The target was a plasmid stabilization protein from the Patescibacteria group.

Target sequence: MSWRVFVASSATKFVQRLPRKDATRIKFVLEKELSRDPYAGDIKKLAGEDNVWRRRVGSYRIFFEVYPVFQEVRVFDIERRGSNTY

Starting minibinder sequence: SAKEAVKKLKALKEKVKREIDKLIGKMKPEEIVKKMYEENKDEILKRFREVKAAGAPNAKNMSDEKFLKQAKSIFRYNAIEEGAAKRAKKQQ

Backbone model:
Amino acid sequence: MSWRVFVASSATKFVQRLPRKDATRIKFVLEKELSRDPYAGDIKKLAGEDNVWRRRVGSYRIFFEVYPVFQEVRVFDIERRGSNTY
Amino acid sequence: SAKEAVKKLKALKEKVKREIDKLIGKMKPEEIVKKMYEENKDEILKRFREVKAAGAPNAKNMSDEKFLKQAKSIFRYNAIEEGAAKRAKKQQ
Repeated sequence: MSWRVFVASSATKFVQRLPRKDATRIKFVLEKELSRDPYAGDIKKLAGEDNVWRRRVGSYRIFFEVYPVFQEVRVFDIERRGSNTY
Repeated sequence: SAKEAVKKLKALKEKVKREIDKLIGKMKPEEIVKKMYEENKDEILKRFREVKAAGAPNAKNMSDEKFLKQAKSIFRYNAIEEGAAKRAKKQQ
């Protein structure tokens, strides 16, 4: 494990409200995939910020900051994107 | 060594986090961030430059300005998330 992952309380609450299958998948990303490699998966760097990223997981988007010097990932928001939402 | 330089920088981060914790509920989050940044930016920069000089690969190509911005963002995260947790705890 090379990255420590912090998850904002609002994001934790969002995951708690998800259908069980979706919650299980998102938790796996937060607990295993981001800690192994925050740059893996369907990621995009957000414009206007140097260390802010978005990772798409199915219909969800995980927003996080990467701090390489500390090897920390800080998740600050998770959203569900509808099929006709950008 | 790179390991020791990173350890000192991490220790400074944790020291500032403890100071932020003391100010939660007493100041608005952005005021906490400004105070902590102004009080600590010179030492933060000194420690980061030691990390770069020691050859830490994750710091090698990162500018001083970029790192200071990241440090301020960490302060903001701590001031906001710790404040929310403490407020929820008191309401229990």

All structures and changes in binding were predicted by computation, not measured.

What F67K+E81R produced in the starting template was far weaker predicted binding. On the binder's third helix, F67 had packed against target V69 and F70, while E81 had rested on target A8 and hydrogen-bonded to the backbone and side chain of S9. The mutant could not be placed reliably on the target. Either the charge added to a nonpolar contact or the loss of a hydrogen-bond acceptor could have been responsible.

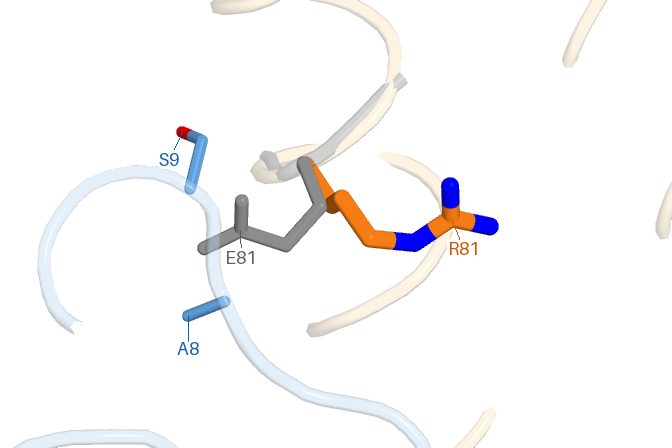
E81R is overlaid on the template's pose, with the old side chain in gray, the new one in orange, and target A8 and S9 in blue. These views use one predicted model apiece and draw its polar contacts as dashes; the discussion ignores those that don't recur across predictions.

With Q70W+S73L installed, the binder was predicted to be far inferior. Both positions lay on helix 3 beside target Y67, which Q70 had packed against and S73 had only grazed. No dependable binding geometry emerged, perhaps because the larger side chains crowded this tyrosine.

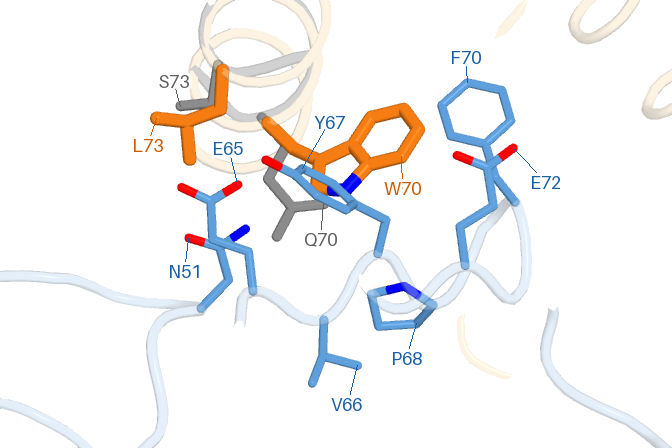
Q70W+S73L is overlaid on the template's pose near target N51, Y67 and P68.

For N58I, the model indicated impaired binding. From a binder loop, N58 had lain against target P68 and hydrogen-bonded to its backbone. Isoleucine, whose side chain cannot form that bond, packed against target V69 instead, and binder M62 lost its own contact with V69. The amide therefore seemed to help position the loop.

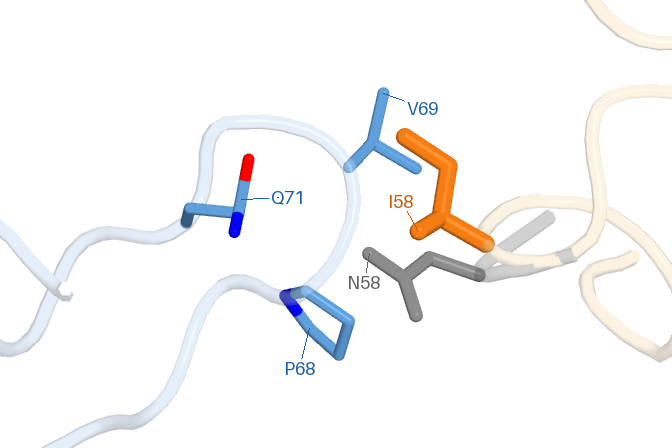
N58I is shown with target P68, V69 and Q71.

L9F+F48L+F67W produced much weaker binding in the model. In the template, L9 of helix 1 had met target F70, F48 of helix 2 had brushed target V69, and F67 had engaged both. All three positions remained hydrophobic, yet the mutant had no convincing placement, suggesting that size and shape also mattered in this cluster.

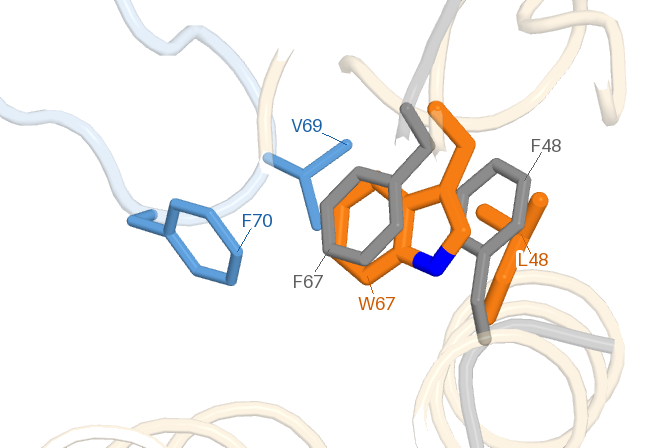
F67W and F48L are shown with target V69 and F70.

Carrying F48H+F67Y+E81V, the binder was expected to be greatly inferior, and its position on the target was uncertain. Histidine and tyrosine added polar groups where phenylalanines had faced target V69 and F70, and valine removed the carboxylate that had bonded to target S9. These effects could not be separated.

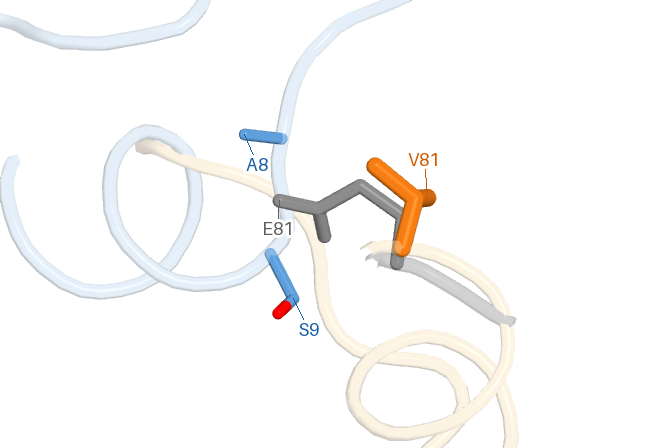
E81V is overlaid on the template's pose beside target A8 and S9.

The computed result for K69H was essentially unaltered binding, and the template was retained. On helix 3, K69 had only skimmed the target loop at G48 and E49, whereas histidine formed a hydrogen bond to E49. Such a bond may add little when water can satisfy the same groups.

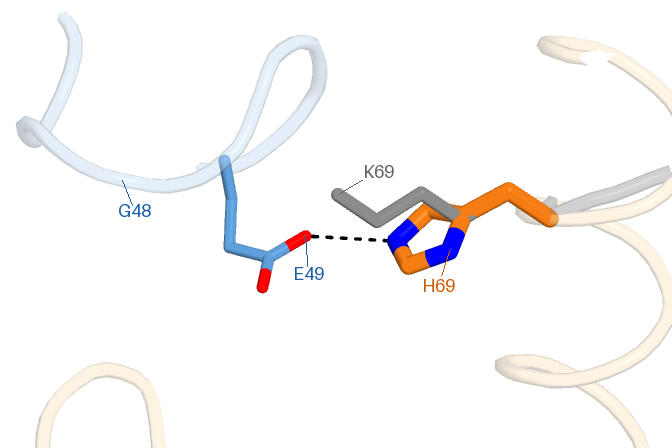
K69H is shown with target G48 and E49.

What Q70T produced was far weaker modelled binding. Threonine packed against target Y67, as glutamine had, so the contacts did not explain the loss. Its shorter reach and its β-branching, which is unfavorable in a helix, were possible causes.

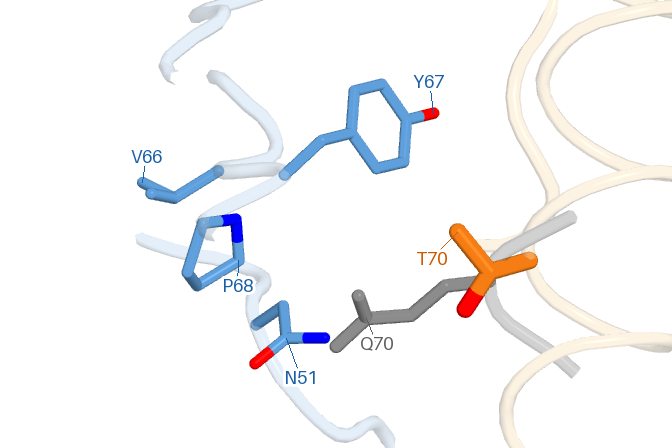
Q70T is shown with target N51, V66, Y67 and P68.

With K13I+K66E+I74M in place, the prediction was an inferior binder. On helix 1, isoleucine preserved the packing of K13 against target F70 but not its salt bridge to target E72. On helix 3, K66 had touched target D50, whereas glutamate, possibly repelled by that aspartate, found no lasting partner. M74 met target Y67 and F70, as I74 had.

The changes also spread to unaltered binder residues. K10 gained a salt bridge to target E72 but approached the like-charged target R4, and K17 came close to target R74. Meanwhile, Y77 lost its contact with target F6, and N78 its hydrogen bond to target R74.

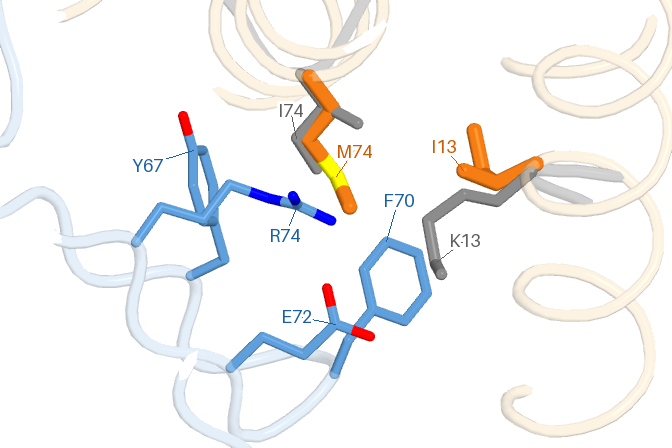
I74M and K13I are shown with target Y67, F70, E72 and R74.

For F48R+M62R, the model returned severely impaired binding and no trustworthy arrangement of the complex. Binder M62, in a loop, had packed against target V69, with F48 at the margin of the same residue. A valine side chain offers nothing to compensate a charge, so arginines were probably poorly suited to its surroundings.

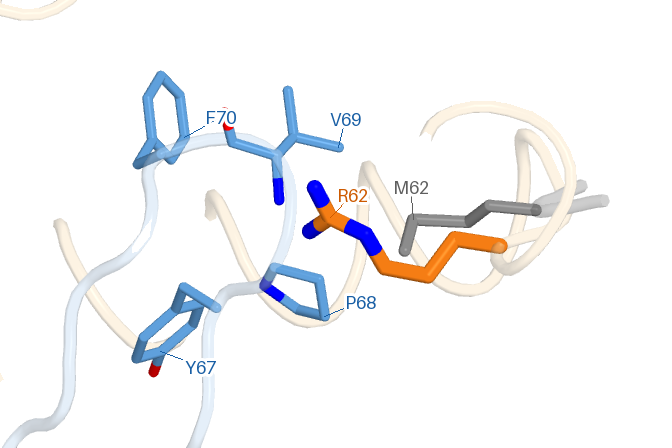
M62R is overlaid on the template's pose near target Y67, P68, V69 and F70.

K13S+Q70M+E81K led to far weaker predicted binding, and the binder shifted on the target. Serine lost the salt bridge to target E72 and scarcely reached target F70, methionine lay against target P68 instead of Y67, and lysine kept none of the contacts that E81 had made with target A8 and S9.

In the shifted complex, binder K10 paired with target E72 near R4, and binder F48 settled against target V69. These gains apparently failed to offset the losses, which included the separation of binder F67 and I74 from target F70 and of binder Y77 from target F6.

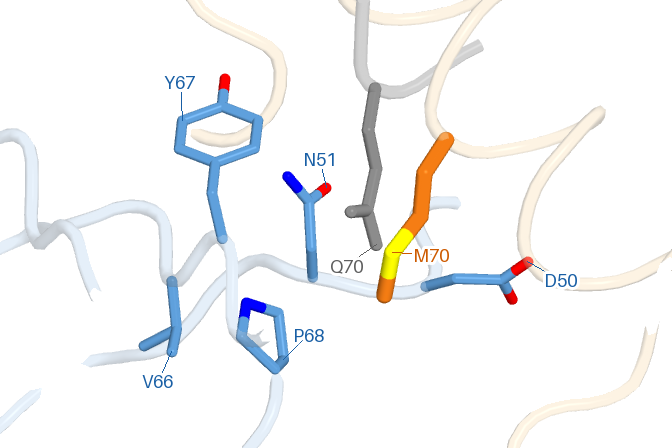
Q70M is shown with target D50, N51, V66, Y67 and P68.

Once F67I+Q70V+N78D was installed, the binder was computed to be far inferior, with no well-defined bound position. β-Branched residues replaced F67, which had covered target V69 and F70, and Q70, which had met target Y67. Aspartate might in principle have paired with target R74, the hydrogen-bond partner of N78, but any benefit was hidden. By analogy with Q70T, valine alone could have been costly.

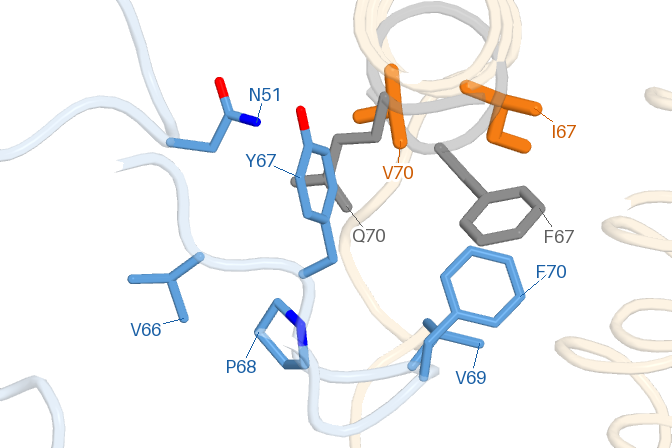
Q70V and F67I are shown with target residues including Y67, V69 and F70.

The model's result for K13F was impaired binding. Phenylalanine still packed against target F70 and removed a positive charge from the vicinity of target R74, but it gave up the salt bridge to target E72. That ion pair was apparently worth more than the nearby repulsion cost, a reading consistent with the mutants containing K13I and K13S.

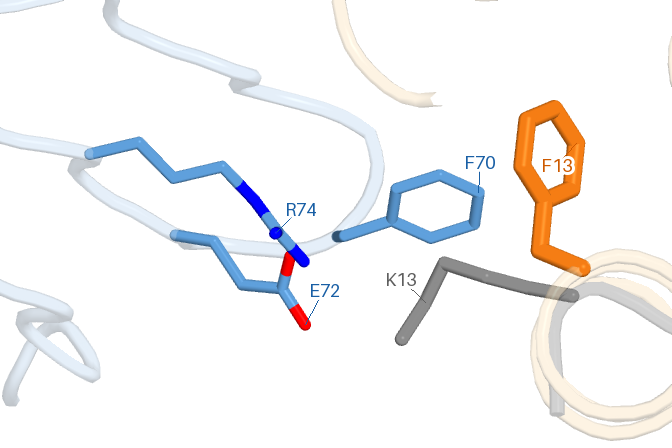
K13F is shown with target F70, E72 and R74.

What Y77F produced was tighter predicted binding, and this mutant became the template. On helix 3, tyrosine had packed against target F6 and R74 and hydrogen-bonded to the backbone of target A8. Phenylalanine kept that packing and replaced the hydrogen bond with a close contact to A8. A hydroxyl must shed water to enter an interface, and here its bond may not have repaid the cost.

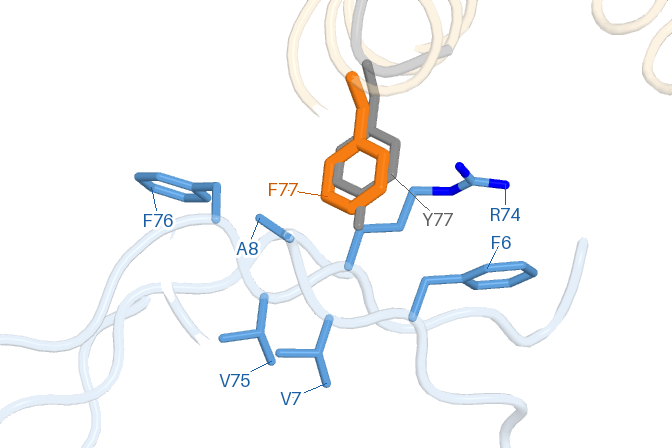
Y77F is shown with target residues including F6, A8 and R74.

With A84E+A85K added, the binder was predicted to be superior, and both substitutions joined Y77F in the template. The two alanines, farther along helix 3, had only grazed target S9. Glutamate did the same, and lysine made no persistent contact, so the interface offered no clear explanation. The charged residues may have acted through the helix itself or through longer-range electrostatics.

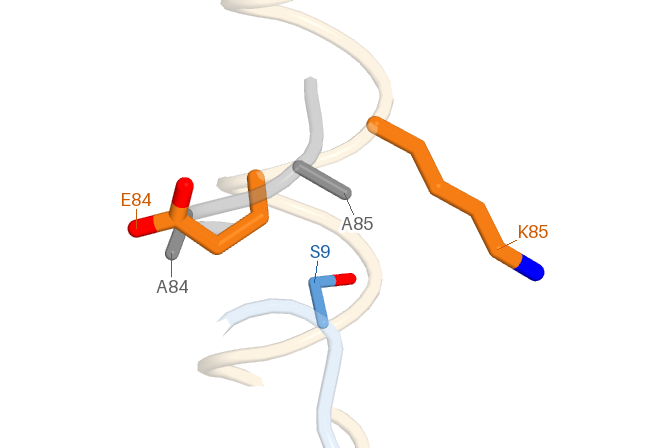
A84E+A85K is shown with target S9.

For K13R+A59G+F67R, the calculation gave greatly impaired binding and could not locate the binder with confidence. Arginine conserved the charge with which K13 had paired with target E72, and glycine may have loosened the loop where A59 had brushed target V69. F67R, which put a charge where a ring had met target V69 and F70, was the likeliest cause on chemical grounds, although it was not tested alone.

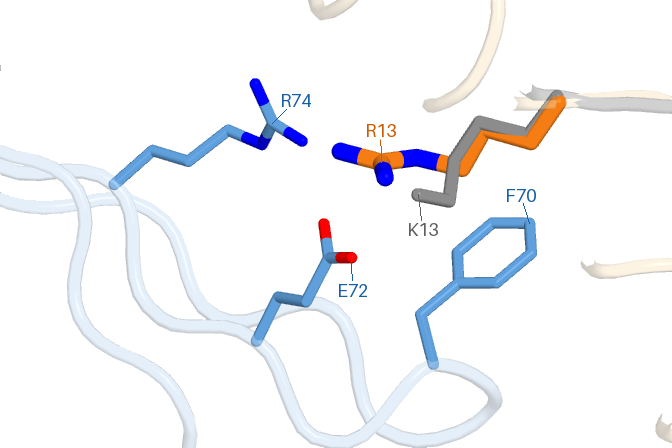
K13R is overlaid on the template's pose near target F70, E72 and R74.

K10R+S73N+E82L yielded tighter modelled binding, and all three substitutions were carried into the template. On helix 1, arginine retained the packing of K10 against target F70 and added a hydrogen bond to its backbone, despite lying near the positive target R4. On helix 3, S73 had by now packed against target Y67, whereas asparagine only skimmed target E49 and Y67. Binder Q70 gained a contact with target N51, and position 82 made no sustained contact before or after. The new hydrogen bond was a plausible contributor, but no substitution could be credited individually.

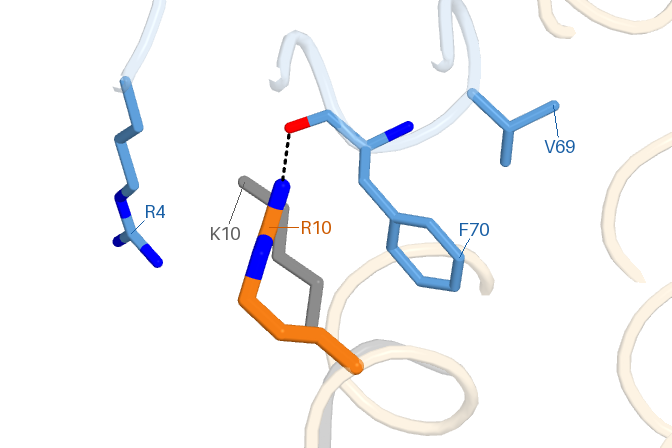
K10R is shown with target R4, V69 and F70.

Bearing L9I+K66A+F67Q, the binder was expected to be far inferior to that template. I9 still packed against target F70, but alanine lost the salt bridge that K66 now made with target D50, and glutamine hardly reached target V69 and F70. Binder M62 also parted from target V69, and binder Q70 from target N51. Both polar and nonpolar losses may have contributed.

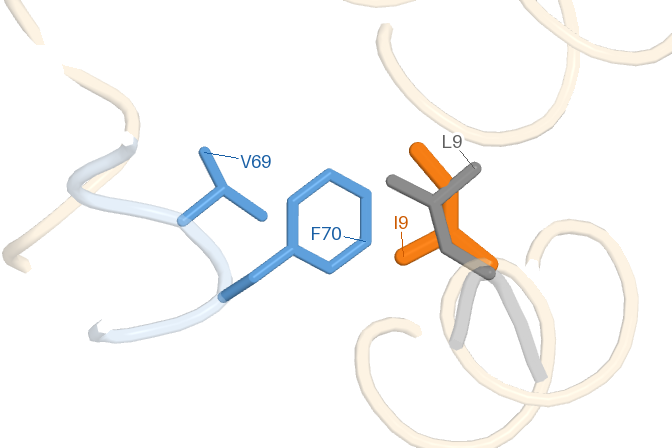
L9I is shown with target V69 and F70.

The best design thus carried K10R+S73N+Y77F+E82L+A84E+A85K. It was predicted to bind far better than the starting design, through a confidently modelled interface.

Final sequence: SAKEAVKKLRALKEKVKREIDKLIGKMKPEEIVKKMYEENKDEILKRFREVKAAGAPNAKNMSDEKFLKQAKNIFRFNAIELGEKKRAKKQQ

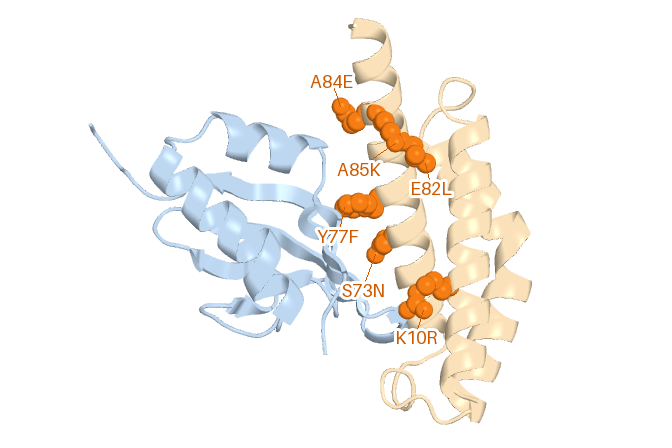
The final complex is shown with the target in pale blue, the binder in pale orange, and the side chains that differ from the start as orange spheres.

Overall, the predictions favored a binder that surrounded target V69 and F70 with nonpolar side chains, supplied by L9, M62, F67 and I74. Every mutant that replaced F67 fared far worse, although each also carried other substitutions. At a second patch, formed by target F6, A8 and R74, phenylalanine was preferred to tyrosine at binder position 77.

Around these patches, single substitutions supported keeping the amide of N58 against the backbone of target P68, glutamine at position 70 against target Y67, and the positive charge of K13 beside target E72. The favored design also paired R10 with the backbone of target F70, K66 and K69 with target D50 and E49 respectively, N78 with target R74, and E81 and E84 with target S9, though the evidence for these was less direct. The predictions argued against charged or reshaped side chains in the nonpolar cluster, β-branched residues at binder position 70, and hydrophobic replacements for N58 or K13.